Scientist: How does a minibinder grip a surface where greasy and aromatic side chains lie among long, charged ones? It must cover the former without leaving the latter short of partners. The target is a DUF1922 domain-containing protein from a Nitrososphaeria archaeon.

Target: MEVKALRREYKIVSCPNCGHLQITFAELSFTCYGCGKKNYVSSKYVLYRSENQEDARAMLLSLKMKKACKL

Starting binder: SIIKAIIEEAAPEIESILENFRDVLSPEEAVQLPLDMIQDDFEKYVEENGSASEEDARELENIKSEEKKRRLIRAYENGESAESIIAILKS

Colleague: The structures and outcomes here are model predictions, untested by experiment. The binder's first two helices and their connecting loop face the target. Its Phe21 and Leu33 cover hydrophobic surface around target Ile23, while its Glu13 and Asp41 pair with target Arg8.

Scientist: Starting there, what about methionine in place of binder Glu13, phenylalanine in place of Ile17 and leucine in place of Glu29?

Colleague: That design ranks far lower, with no reliable pose. The glutamates' bonds to target Arg8, Tyr10 and His20 cannot be made by hydrophobic replacements, which may contribute.

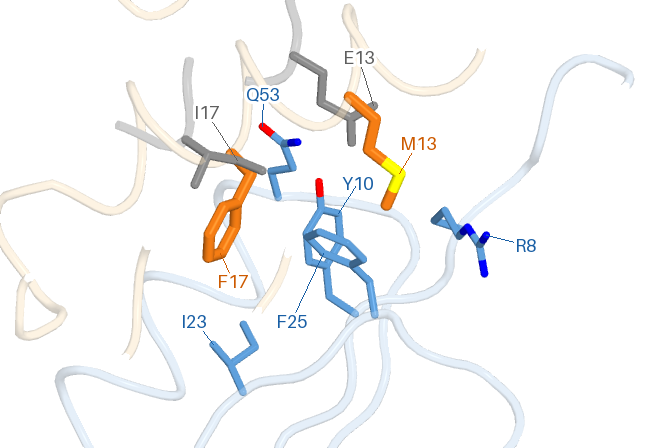
The Met13 and Phe17 edits near target Arg8, Tyr10 and Phe25, with old side chains gray, new ones orange and target residues blue. Dashes in these pictures mark polar contacts in a single prediction; the description keeps to bonds found in a majority of the models.

Scientist: Isoleucine in place of Phe21, lysine in place of Glu29 and serine in place of Met37?

Colleague: Predicted binding weakens sharply, and placement is uncertain. Phe21 spans target Tyr10, Ile23, Gln53 and Arg57, and Met37 touches target Arg8 and Phe25; smaller residues may cover less.

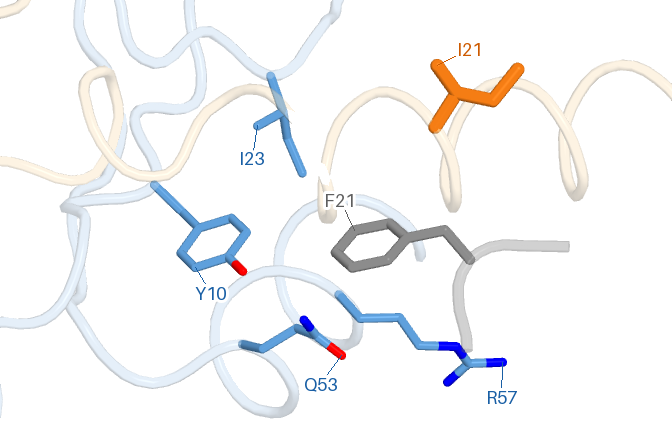
The Ile21 edit, overlaid on the earlier pose, near target Tyr10, Ile23 and Arg57.

Scientist: Lysine in place of Glu13, with alanine in place of both Ser16 and Asp36?

Colleague: It ranks much lower and docks unconvincingly. Lysine could repel target Arg8, and alanines cannot keep the hydrogen bonds to target Gln53 and Tyr33.

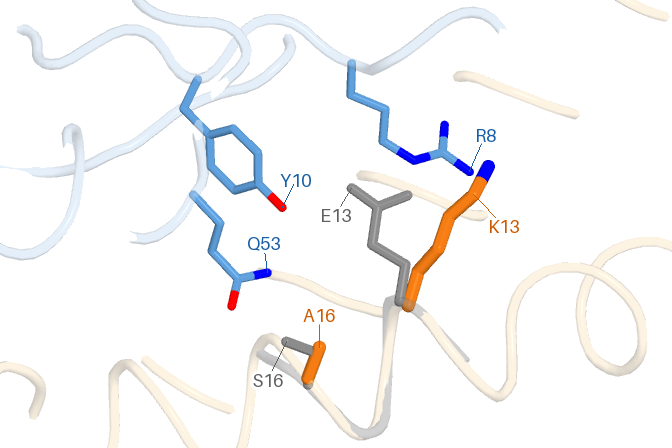
The Lys13 and Ala16 edits, overlaid on the earlier pose, near target Arg8, Tyr10 and Gln53.

Scientist: Lysine in place of Glu29, histidine in place of Gln32 and asparagine in place of Asp41?

Colleague: Expected affinity drops steeply, leaving no trustworthy pose. Losing the acids that engage target His20 and Arg8 could matter, but histidine's part is unknown.

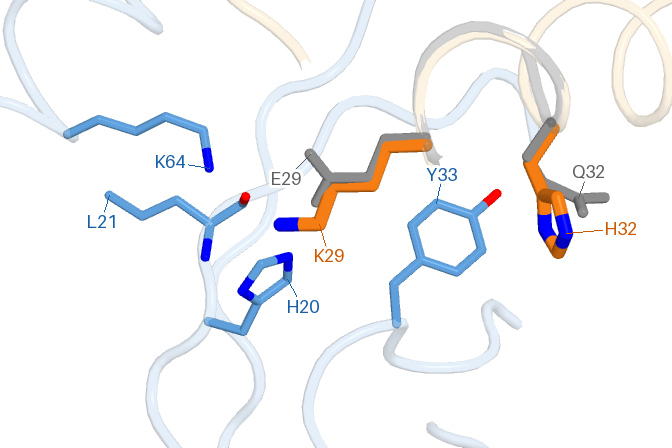
The Lys29 and His32 edits, overlaid on the earlier pose, near target His20, Tyr33 and Lys64.

Scientist: Leucine in place of both Glu13 and Gln32, with aspartate in place of Ser16?

Colleague: It ranks about level, so we keep the starting design. Leu13 trades bonds to target Arg8 and Tyr10 for packing on target Phe25, perhaps an even exchange. Asp16 only grazes target Gln53, and Leu32 still meets target Tyr33.

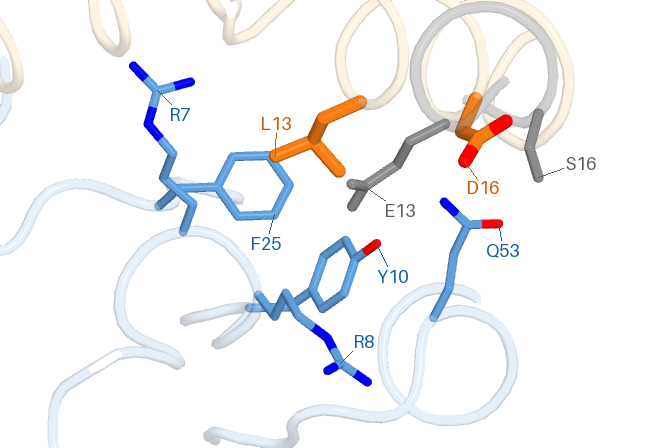
The Leu13 and Asp16 edits near target Arg8, Phe25 and Gln53.

Scientist: Methionine in place of Leu33, tyrosine in place of Asp36 and serine in place of Asp41?

Colleague: These are predicted to impair binding, and the pose is doubtful. They disturb packing on target Ile23 and Phe25 and polar bonds to target Tyr33 and Arg8 all at once.

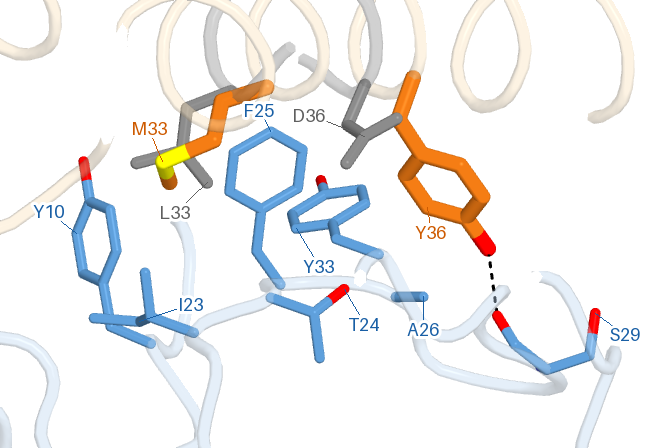
The Tyr36 and Met33 edits near target Ile23, Phe25 and Tyr33.

Scientist: Phenylalanine in place of Ile17, aspartate in place of Phe21 and glutamate in place of Asp41?

Colleague: The design ranks far lower, without a dependable pose. Aspartate puts a charge where a ring covered target Tyr10 and Ile23, and burying charge is usually costly.

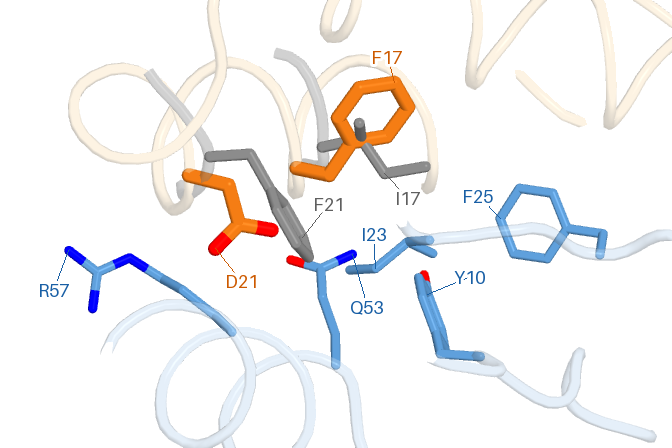
The Asp21 and Phe17 edits, overlaid on the earlier pose, near target Tyr10, Ile23 and Phe25.

Scientist: Tryptophan in place of Val24, methionine in place of Leu25 and tyrosine in place of Gln32?

Colleague: They are expected to reduce affinity greatly, and no clear pose emerges. Val24, in the loop, rests against target Arg57 and Leu61, where tryptophan may be too bulky.

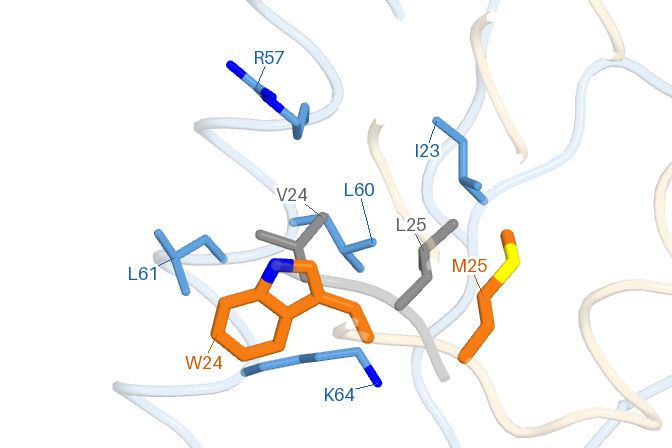
The Trp24 and Met25 edits near target Arg57, Leu60 and Leu61.

Scientist: Leucine in place of Phe21, methionine in place of Val24 and phenylalanine in place of Gln32?

Colleague: This ranks lower, its placement unresolved. Both Phe21 and Val24 lean on target Arg57, so reshaping them together may spoil the fit.

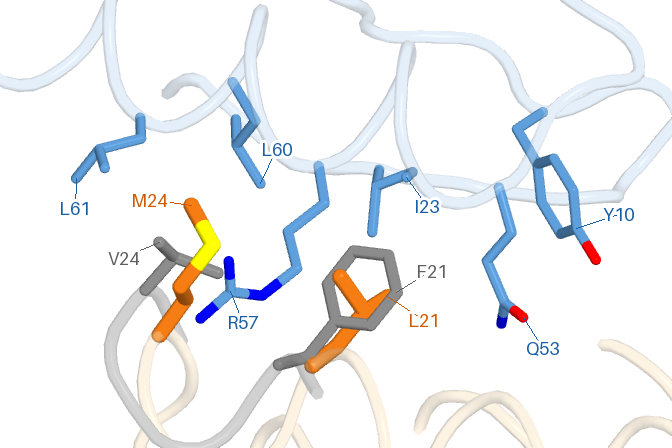
The Met24 and Leu21 edits near target Ile23, Arg57 and Leu61.

Scientist: Arginine in place of Glu13, aspartate in place of Glu29 and asparagine in place of Asp41?

Colleague: Binding is predicted to weaken severely, with no credible pose. Target Arg8 loses both acidic partners and may face a like charge.

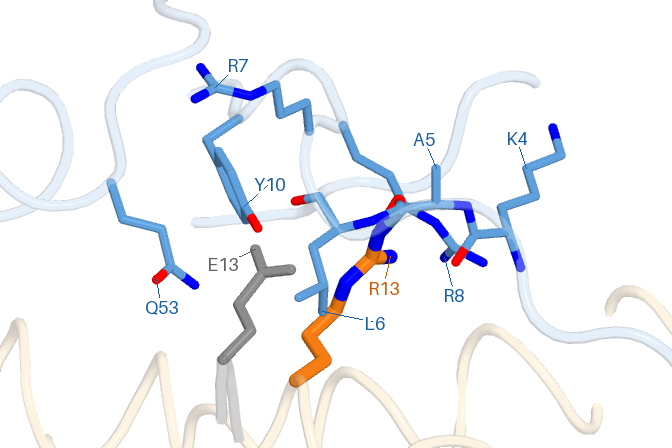
The Arg13 edit near target Arg8 and Tyr10.

Scientist: Leucine in place of Ala10, methionine in place of Leu25 and valine in place of Pro34?

Colleague: This ranks higher and becomes the working design. Met25 reaches target Ile23, whereas leucine only brushed target Leu60, and binder Val24 gains a backbone hydrogen bond to target Lys64. Leu10 scarcely meets target Arg8, and Val34 has no lasting contact, though removing proline may steady the second helix. The credit is unassigned.

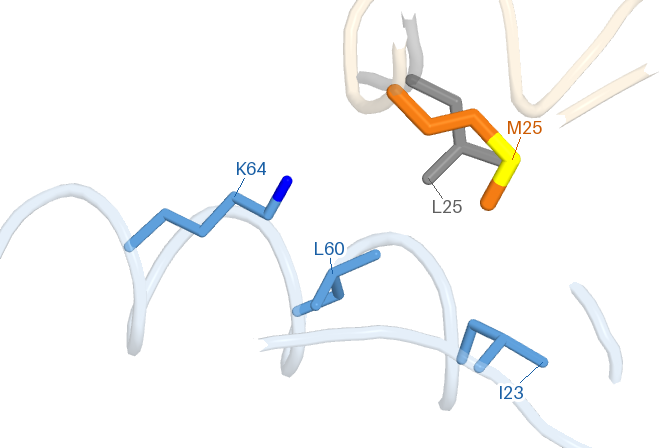
The Met25 edit near target Ile23, Leu60 and Lys64.

Scientist: On that background, histidine in place of Gln32, glycine in place of Met37 and arginine in place of Gln39?

Colleague: Together they are predicted to strengthen binding greatly, so all three enter the working design. His32 keeps contact with target Tyr33 and adds a hydrogen bond to the backbone of target Thr31. Position 39, previously idle, now hydrogen-bonds to target Ser29, despite the nearby positive charge of target Lys38. Glycine gives up packing but may allow the accompanying shift in pose: binder Leu10 settles onto target Arg8 and Phe25, while binder Glu13 loses its salt bridge.

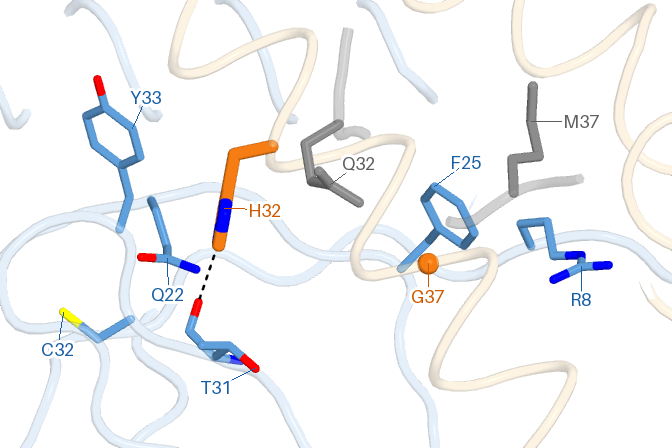
The His32 and Gly37 edits near target Phe25, Thr31 and Tyr33.

Scientist: Arginine in place of Ile17, threonine in place of Leu33 and glutamine in place of Arg39?

Colleague: It ranks far below the working design. Position 17 loses target Tyr10, position 33 loses target Ile23, and the bonds to target Ser29 vanish. Hydrophobic cover and polar anchoring seem to suffer together.

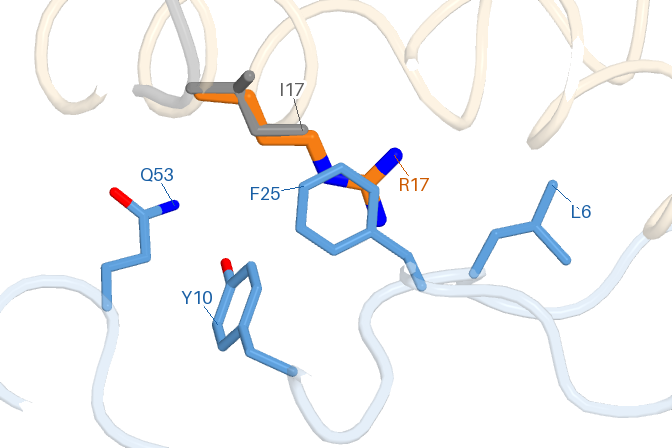
The Arg17 edit near target Tyr10 and Phe25.

Scientist: Leucine in place of both Phe21 and Met25, with arginine in place of Glu67?

Colleague: Predicted binding is essentially unchanged, and the edits are not kept. Leu21 retains target Gln53 and Arg57 but loses Tyr10 and Ile23. Leu25 now reaches target Ile23 too, so methionine appears dispensable. Arg67 makes no stable target contact.

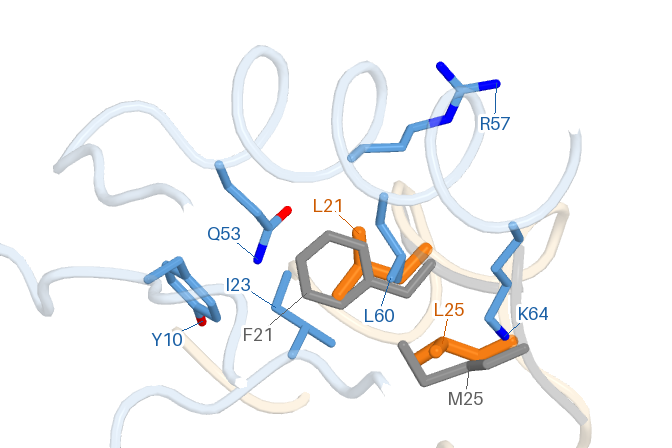
The Leu21 and Leu25 edits near target Tyr10, Ile23 and Arg57.

Scientist: Aspartate in place of Glu29, tyrosine in place of Leu33 and tryptophan in place of Asp41?

Colleague: Expected affinity falls a long way. The shorter Asp29 pairs with target Lys64 but misses target His20, and Trp41 swaps the salt bridge with target Arg8 for packing. Both new rings touch more of the target, apparently without compensating.

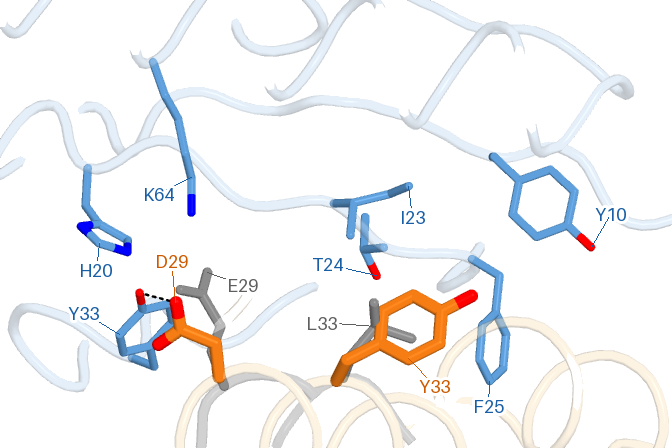
The Asp29 and Tyr33 edits near target His20, Ile23 and Lys64.

Scientist: Glutamine in place of Leu10, tyrosine in place of Phe21 and tryptophan in place of His32?

Colleague: That ranks much lower. Gln10 loses target Phe25, and Trp32 leaves target Thr31 and Tyr33. Tyr21 bonds to the backbone of target Gln53 but loses target Tyr10, so one new hydrogen bond seems insufficient.

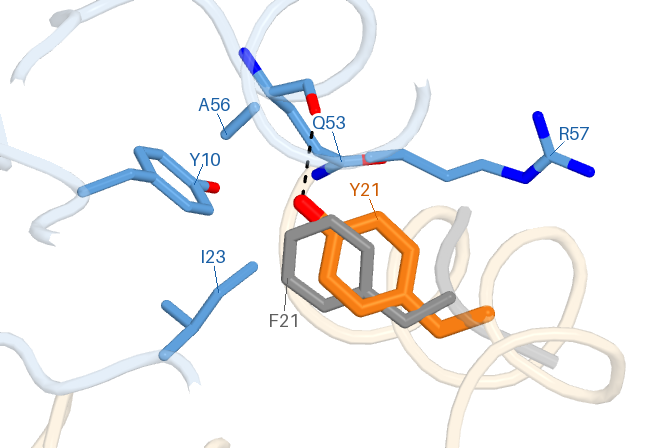
The Tyr21 edit near target Tyr10, Gln53 and Arg57.

Scientist: Leucine in place of Glu13, methionine in place of His32 and tryptophan in place of Arg39?

Colleague: These are predicted to impair binding heavily. Leu13 trades target Tyr10 for Phe25, and the other edits lose the hydrogen bonds to target Thr31 and Ser29. Leu13 was tolerated in an earlier combination, which casts suspicion on those two.

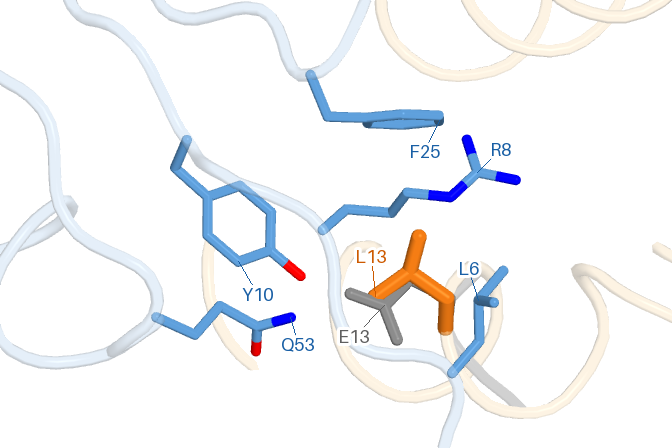
The Leu13 edit near target Arg8, Tyr10 and Phe25.

Scientist: Leucine in place of His32, glutamine in place of Asp41 and methionine in place of Lys44?

Colleague: The design ranks lower. Met44 packs on target Glu27 and Leu28 as lysine did, so the likelier costs are the lost hydrogen bond to target Thr31 and salt bridge to target Arg8.

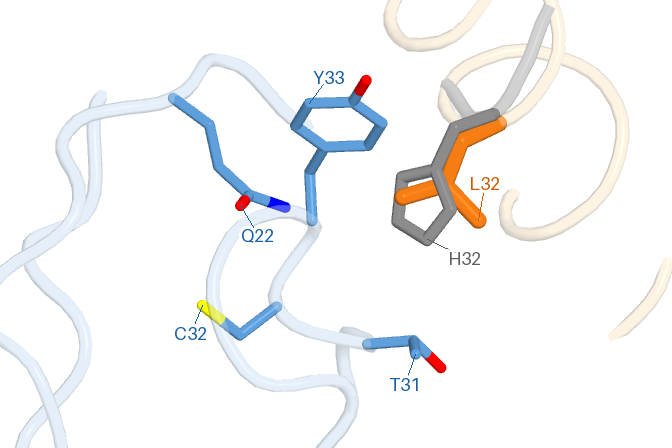
The Leu32 edit near target Thr31 and Tyr33.

Scientist: Asparagine in place of Ser16, leucine in place of Met25 and serine in place of Glu29?

Colleague: They are expected to reduce affinity. Leu25 still covers target Ile23, but Asn16 loses the bond to target Gln53, and Ser29 seems too short for target His20 and Lys64.

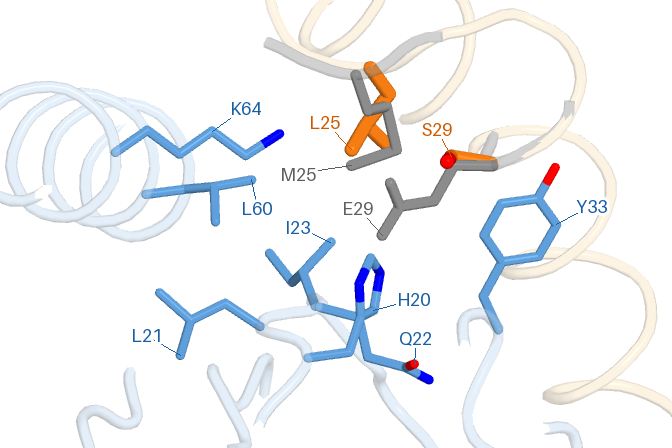
The Ser29 and Leu25 edits near target His20, Ile23 and Lys64.

Scientist: Which design comes out best?

Colleague: The working design, carrying Leu10, Met25, His32, Val34, Gly37 and Arg39. It ranks far above the start, with a confidently predicted interface.

Final binder: SIIKAIIEELAPEIESILENFRDVMSPEEAVHLVLDGIRDDFEKYVEENGSASEEDARELENIKSEEKKRRLIRAYENGESAESIIAILKS

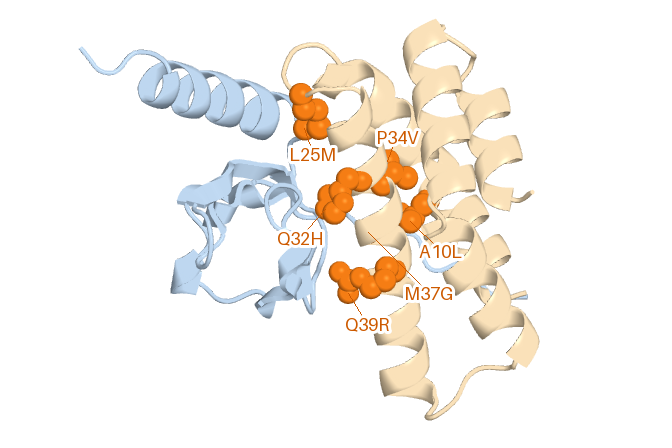
The final complex, with the target pale blue, the binder pale orange and side chains that differ from the start as orange spheres.

Scientist: So what does this target want?

Colleague: The predictions favor hydrophobic side chains at binder positions 10, 17, 21, 25 and 33, covering target Tyr10, Ile23 and Phe25, and a compact valine at 24 against the target's helix. Around these, they favor binder His32 and Arg39 hydrogen-bonding to the strand bearing target Ser29 and Thr31, with little bulk at binder position 37. They also favor binder Glu29 for target His20 and Lys64, and binder Asp41 for target Arg8.

Since edits always come in groups, each preference is an inference. The predictions argue against charge in the hydrophobic center, positive residues at binder position 13, and large rings at 24, 32, 39 or 41.